The site considered here, on a phosphonate ABC transporter ATP-binding protein from Bacteroidota, posed a problem of mixed chemistry. Aromatic and aliphatic side chains lay among charged and polar ones, so a binder had to cover greasy surface while accommodating groups that need water or a hydrogen-bond partner. Binding was never measured; all structures and outcomes below were computed predictions.

Target sequence: MTKKTVIDIEKVDIFQGNSLVLKEVDYKLQTGAFNYLIGETGSGKSSFLRSLYADVPILKGKAIVTDYDLINIKDKDIPFLRRSIGIVFQDFQLLFDRNLEENLLFVMKATGWKDKYKMADKVAELLHKTGLKNKGYKMPYQLSGGEQQRLGIARALVNDPLLILADEPTGNLDP

Starting nanobody (VHH): EVQLVESGGGLVQAGGSLRLSCVASGIILGNGLMAWYRQPPGNERDWVATILGGMIDYADSVKGRFTVSRDNAKNTLYLQMNSLEPEDTATYYCWDYRANIWGQGTLVTVSS

Backbone model:
């Protein structure tokens, strides 16, 4: 496996609106690392997370994430950056209007998958990998909190991302 | 208090375009799950589109014509509607997962 830097941030200022919340951030992360962002009260960590996937602009310094230069990134490239990143949310953010299978299909459809047989195979793989085998027909409200969390993780893994960002990782989670 | 306020609706001729805005107050939208729905006159509320973390899925009836975007600096969710058809006539609502609230709606009328 070729070792590769997936986050390379040097002297970057992070903003929330017009407010500077983190100044001159330096951060590097290599492939093969699993990184958890533990969310606490305060906006600095959330704004940092949003900056990594181009939701908040980065105006100066160096900011390379999954081979994308966030300083110079163009709108047409942002979707490709975001496909390379999986996100796990603290409050899960599950689609309660559809079943588990359809929650995973949401990501596939939103990111350009077309082959329904490959999509079905990937759904089965992800549900199995996260301990939700044979539960694809269930609605999220039929799951335990731990199972809901694992669905959120399965969803983050759909595009085989280079980087997974999570606000509040569980202690028992081992993808 | 948490509120979503839709605006940008109006009367437009078929083939025209409108951009709807959903401005949030009392909550920061971030990358959270949000959706657009619409309620045609005399009918049930229909799903239009869902956004989560920059991923967007559309109802088949609007795919290719409607575009969702979110501007977190303005705490606003947008629905750009192009190539409008009379069947798109409805009151459009935005919804936020975290607050579990709806906006008041904005009426879009598409004339033939």
């Amino acid at each position: 496996m070729t070792k590769k830097t997936v986050i390379d941030i040097e002297k970057v200022d992070i903003f929330q609106g017009n407010s500077l919340v983190l100044k001159e951030v330096d951060y590097k992360l290599q492939t093969g690392a699993f990184n958890y962002l533990i969310g606490e009260t305060g906006s600095g960590k959330s704004s940092f997370l949003r900056s990594l996937y181009a939701d908040v602009p980065i105006l100066k310094g160096k900011a390379i994430v999954t081979d994308y230069d966030l300083i110079n990134i163009k709108d047409k490239d942002i979707p490709f950056l975001r496909r390379s990143i999986g996100i796990v949310f603290q409050d899960f953010q599950l689609l309660f209007d559809r079943n588990l299978e359809e929650n995973l299909l949401f990501v596939m459809k939103a990111t350009g998958w077309k082959d329904k047989y490959k999509m079905a195979d990937k759904v089965a793989e992800l549900l199995h990998k996260t301990g939700l085998k044979n539960k694809g027909y269930k609605m999220p409200y039929q799951l335990s909190g731990g199972e809901q969390q694992r669905l959120g993780i399965a969803r983050a893994l759909v595009n085989d991302p280079l980087l997974i960002l999570a606000d509040e990782p569980t202690g028992n989670l081992d993808p | 208090e948490v509120q979503l306020v839709e605006s940008g609706g109006g009367l437009v001729q078929a083939g025209g375009s409108l951009r709807l805005s959903c401005v949030a107050s009392g909550i920061i939208l971030g990358n959270g799950l949000m959706a657009w729905y619409r309620q045609p006159p005399g009918n049930e509320r229909d799903w239009v589109a869902t956004i989560l973390g920059g991923m967007i899925d559309y109802a088949d009836s609007v795919k290719g014509r409607f575009t969702v975007s979110r501007d977190n600096a303005k705490n606003t969710l947008y629905l750009q509607m192009n190539s409008l058809e009379p069947e798109d006539t409805a009151t459009y609502y935005c919804w936020d997962y975290r607050a579990n609230i709806w906006g008041q709606g904005t009426l879009v009328t598409v004339s033939s």

Residues were numbered sequentially along each chain, without an antibody numbering scheme.

## Round 1: Arg98→Gln

The binder's Arg98, in CDR3, formed a salt bridge with target Asp91. When Arg98→Gln was introduced, predicted binding became far looser than that of the starting design, which was retained. The glutamine lay against target Pro169 and Thr170 and hydrogen-bonded to the latter. These contacts apparently did not make up for the lost charge pair in this setting.

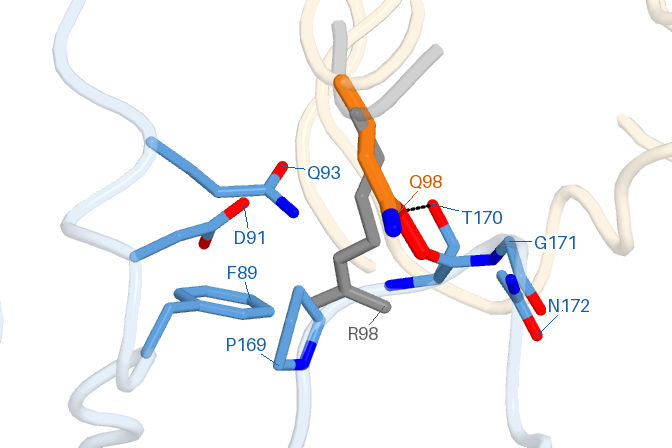
Arg98→Gln near target Asp91, Pro169 and Thr170, with the old side chain gray, the new one orange and target residues blue. Here and below, any dashes link polar atoms that lie close in one sampled model; the text counts only contacts that most of the models share.

## Round 2: Leu33→Ser

In CDR1, Leu33 rested on target Gln93 and Leu95, and its backbone hydrogen-bonded to Gln93. Leu33→Ser gave a tighter predicted binder and became the best design so far.

Serine kept the backbone bond but gave up the packing. Binder Tyr97 moved from target Gln93 and Phe96 to Leu95 and hydrogen-bonded to target Asp97, which binder Trp95 now also touched. Binder Asp57 lost its salt bridge with target Arg98. The smaller side chain may have let CDR3 settle more favorably.

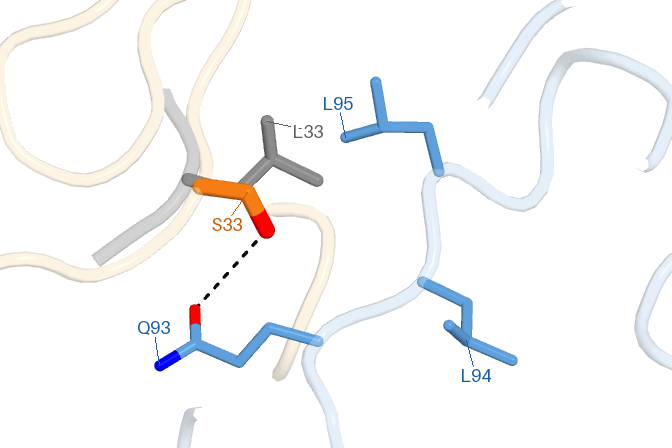
Leu33→Ser beside target Gln93, Leu94 and Leu95.

## Round 3: Ser33→Leu + Ile56→Thr

Ser33 held target Gln93 through its backbone, while Ile56 in CDR2 only grazed target Phe106 and Ala110. The double variant was predicted to bind far more weakly than the best design so far and was dropped.

Leucine again touched Gln93, and threonine remained peripheral. Hydrogen bonds from binder Tyr37 to target Asp97 and from binder Thr50 to target Arg98 disappeared, although Asp57 regained its salt bridge. Given round 2, leucine probably contributed, but the threonine was never tested alone.

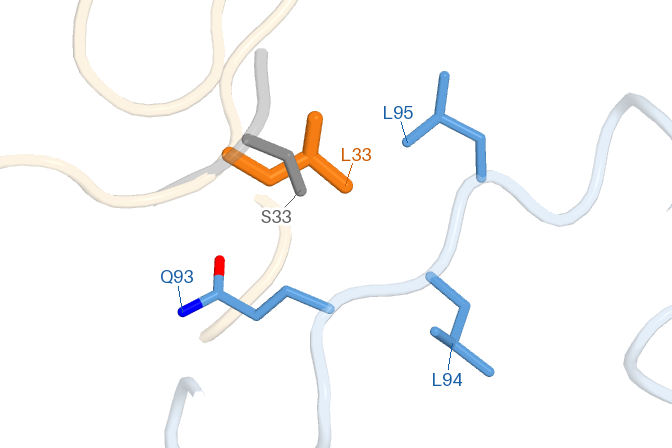
Ser33→Leu beside target Gln93, Leu94 and Leu95.

## Round 4: Gly32→Ser

Gly32 in CDR1 made only marginal contact with target Gln93. Gly32→Ser sharply weakened predicted affinity and was not kept. The binder shifted on the target, and the serine found no stable partner. The local contacts did not explain so large an effect.

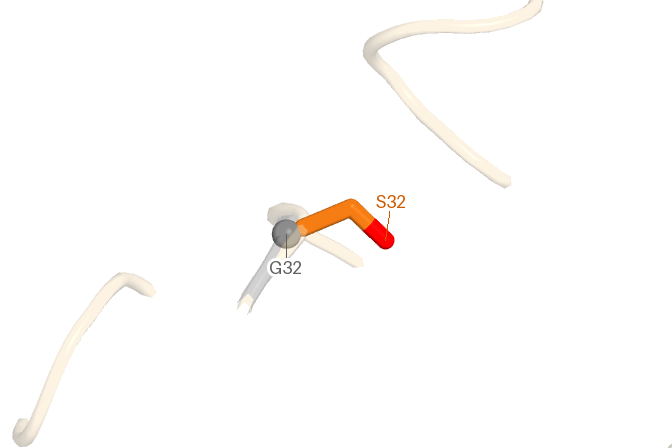
Gly32→Ser, with the old binder superposed on the new pose and no target residue near enough to draw.

## Round 5: Asp57→Phe

Asp57 in CDR2 lay against target Phe106 and Lys109. Phenylalanine here strongly disfavored binding in the model and was discarded. No reliable pose emerged. A ring might have suited Phe106, but it added bulk and removed a negative charge beside the lysine, either of which could have been costly.

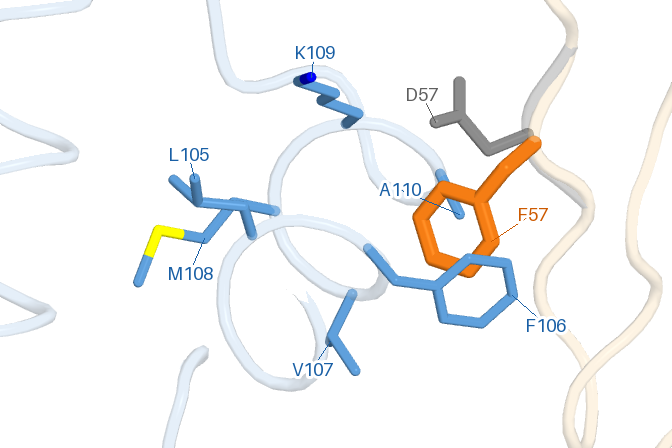
Asp57→Phe, overlaid on the earlier pose, near target Phe106, Lys109 and Ala110.

## Round 6: Gly32→Ile

Gly32, at the fringe of target Gln93, was this time replaced by isoleucine. Predicted binding held about steady, and the best design so far was unchanged. Isoleucine also scarcely reached Gln93, while salt bridges appeared from binder Arg70 to target Asp55 and from binder Arg98 to target Asp91, without net benefit. Since this larger residue was tolerated, simple crowding was an unlikely cause of the serine result.

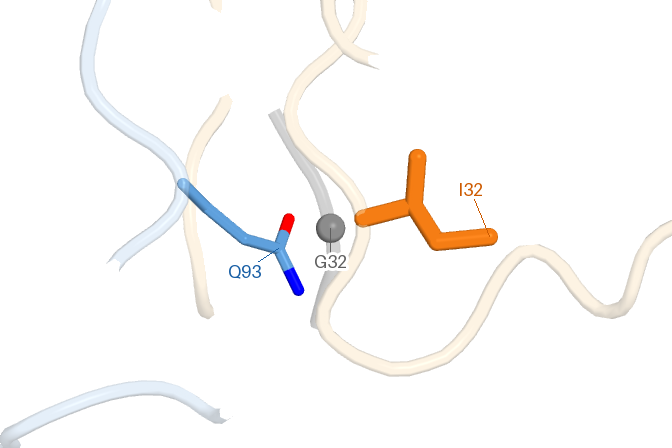
Gly32→Ile beside target Gln93.

## Round 7: Leu52→Tyr

Leu52 in CDR2 nestled among target Phe89, Gln93, Phe106 and Arg155. Leu52→Tyr produced a far looser predicted binder and was set aside. The complex could not be modelled with confidence. A pocket that accommodated leucine probably lacked room for a longer, rigid ring with a polar tip.

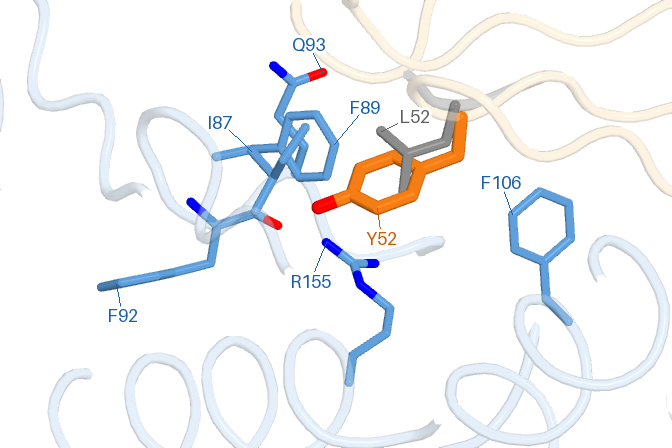
Leu52→Tyr, overlaid on the earlier pose, among target Phe89, Gln93, Phe106 and Arg155.

## Round 8: Thr50→Lys

Thr50 in CDR2 touched target Leu95 and Phe106 and hydrogen-bonded to target Arg98. The Thr50→Lys variant was expected to bind much more weakly and was not pursued. Its placement on the target was uncertain. Lysine would presumably have pushed a long, positively charged side chain against hydrophobic surface and close to an arginine.

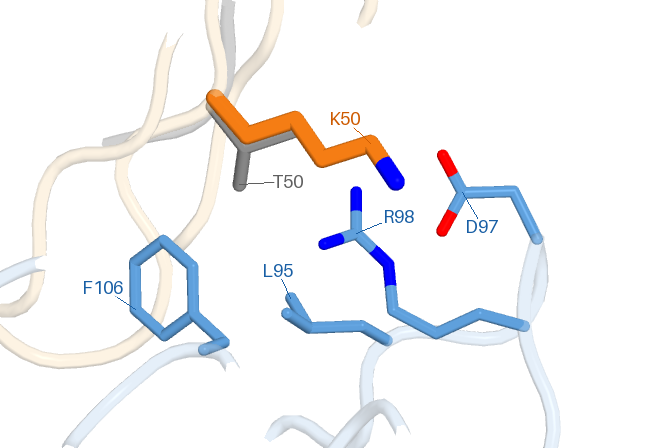
Thr50→Lys, overlaid on the earlier pose, near target Leu95, Arg98 and Phe106.

## Round 9: Tyr97→Asp

Binder Tyr97 lay on target Leu95 and Asp97 and hydrogen-bonded to target Asp97 and Arg98. Tyr97→Asp lowered predicted affinity, so tyrosine stayed. The new aspartate only hydrogen-bonded to the backbone of target Phe96. Losing the ring's packing and polar reach was the likely cost, perhaps compounded by repulsion from the target's own Asp97.

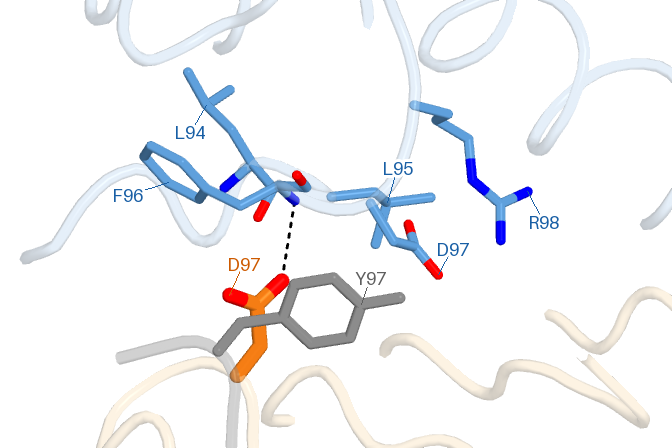
Tyr97→Asp near target Leu95, Phe96, Asp97 and Arg98.

## Round 10: Gly54→Glu

Gly54 in CDR2 just brushed target Arg82. Glutamate at this position was strongly unfavorable for modelled binding and was rejected. No credible pose was found, despite the prospect of a charge pair with the arginine. The loop may have needed glycine's flexibility or small size, although one swap could not establish this.

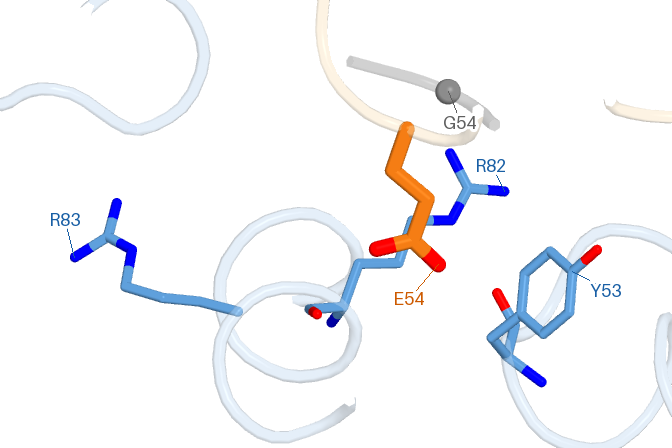
Gly54→Glu, overlaid on the earlier pose, near target Tyr53, Arg82 and Arg83.

## Round 11: Arg98→Gln

In the Ser33 background, binder Arg98 rested against target Gln93 and had no salt bridge to Asp91. With Arg98→Gln introduced here, predicted binding tightened, and the variant became the best design so far.

Glutamine packed against target Asp91, while binder Asn31 lost contact with target Phe89. The contrast with round 1 suggested that context mattered: once arginine had no charge partner, a shorter, neutral residue could replace it without sacrificing an ion pair.

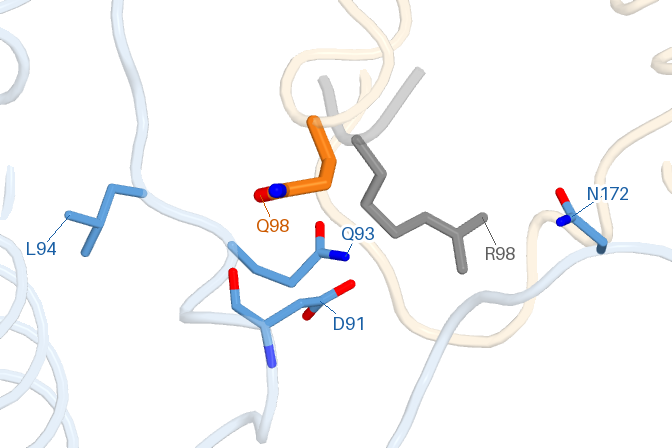
Arg98→Gln near target Asp91, Gln93 and Leu94.

## Round 12: Ser33→Asp

Ser33 now hydrogen-bonded to target Gln93 through both backbone and side chain. Ser33→Asp yielded a much looser predicted binder, and serine was retained. The variant had no dependable pose. A carboxylate, which is costly to strip of water, was probably ill suited to the confined space near target Leu94 and Leu95.

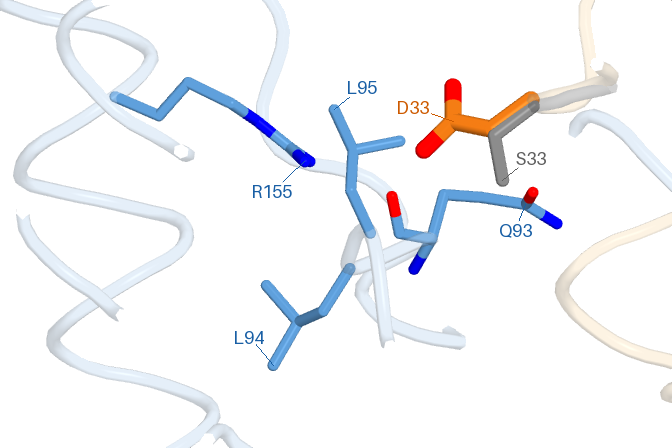
Ser33→Asp, overlaid on the earlier pose, near target Gln93, Leu94, Leu95 and Arg155.

## Round 13: Ser33→Arg + Ile56→Leu

Ser33 was bonded to target Gln93, and Ile56 skimmed target Phe106 and Ala110. The variant carrying both swaps was computed to bind far more weakly and was abandoned. It could not be placed reliably. A large, charged arginine was the more plausible cause, given the other results at position 33, but the swaps were not separated.

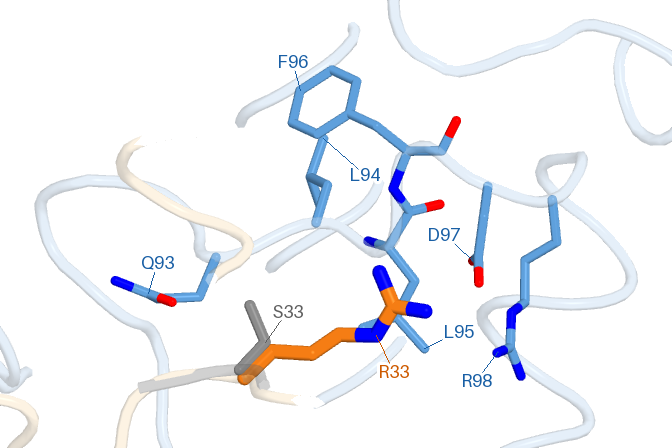
Ser33→Arg, overlaid on the earlier pose, near target Gln93, Leu95 and Asp97.

## Round 14: Asp57→Trp + Tyr97→Val

Binder Asp57 contacted target Phe106 and Lys109, and binder Tyr97 engaged target Leu95, Asp97 and Arg98. Together the swaps greatly reduced predicted affinity, and neither was kept. No convincing complex was obtained. Either could have been responsible: tryptophan resembled the aromatic swap of round 5, and valine removed the ring and hydroxyl also lost in round 9.

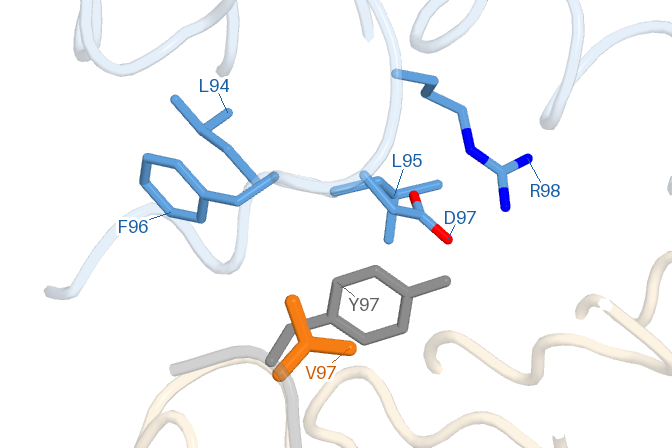
Tyr97→Val, overlaid on the earlier pose, near target Leu95, Asp97 and Arg98.

## Round 15: Asn31→Leu + Gly53→Ala

Asn31 in CDR1 hydrogen-bonded to target Tyr53, whereas binder Gly53 in CDR2 had no consistent contact. The pair favored binding in the model and was carried forward.

Leucine packed against target Arg50, Tyr53, Asp55 and Phe89. Alanine touched target Tyr53 and hydrogen-bonded to it through the backbone. Binder Asn72 also gained a hydrogen bond to target Asp55, as did Gln98 to the backbone of target Gln93. Fuller coverage of the aromatic patch, with Tyr53 still given a polar partner, plausibly explained the gain, but neither swap could be credited alone.

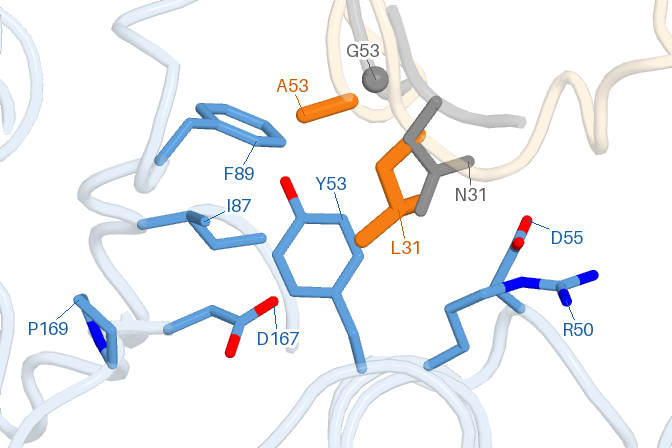
Asn31→Leu + Gly53→Ala near target Arg50, Tyr53, Asp55 and Phe89.

## The resulting design and the site's preferences

The best design overall carried Asn31→Leu + Leu33→Ser + Gly53→Ala + Arg98→Gln. Its interface was confidently modelled, and it was predicted to bind far better than the starting nanobody.

Final sequence: EVQLVESGGGLVQAGGSLRLSCVASGIILGLGSMAWYRQPPGNERDWVATILAGMIDYADSVKGRFTVSRDNAKNTLYLQMNSLEPEDTATYYCWDYQANIWGQGTLVTVSS

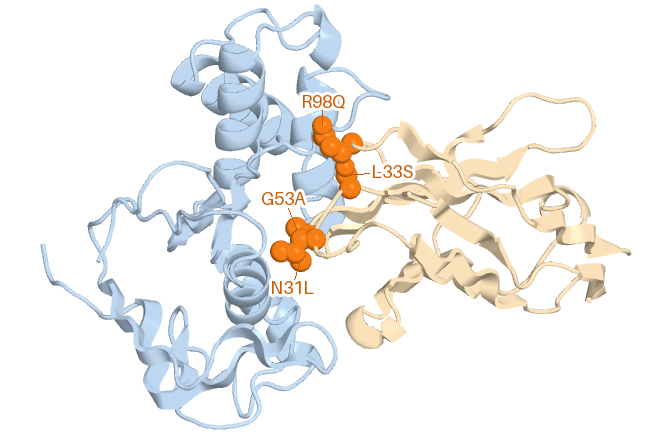
The final complex, with the target pale blue, the binder pale orange and side chains that differ from the start as orange spheres.

The predictions favored aliphatic residues over the target's aromatic surface: binder Leu31 and Ala53, tested only together, at Tyr53, and Leu52 between Phe89 and Phe106. Binder Met55, never varied, covered target Phe106, Val107, Ala110 and Thr111.

At the polar contacts, they favored a small, neutral serine at binder position 33 facing target Gln93, and Gln98 beside target Asp91, though only in the Ser33 background. Binder Thr50 and Tyr97 each combined packing on target Leu95 with a hydrogen bond to target Arg98, and Tyr97 and framework Tyr37 bonded to target Asp97. Aspartate remained preferred at binder position 57, near target Lys109.

The models argued against introducing charge at binder positions 33, 50, 54 and 97, aromatic bulk at 52 and 57, and serine at 32. Overall, they favored closely fitting, mostly neutral side chains over added salt bridges.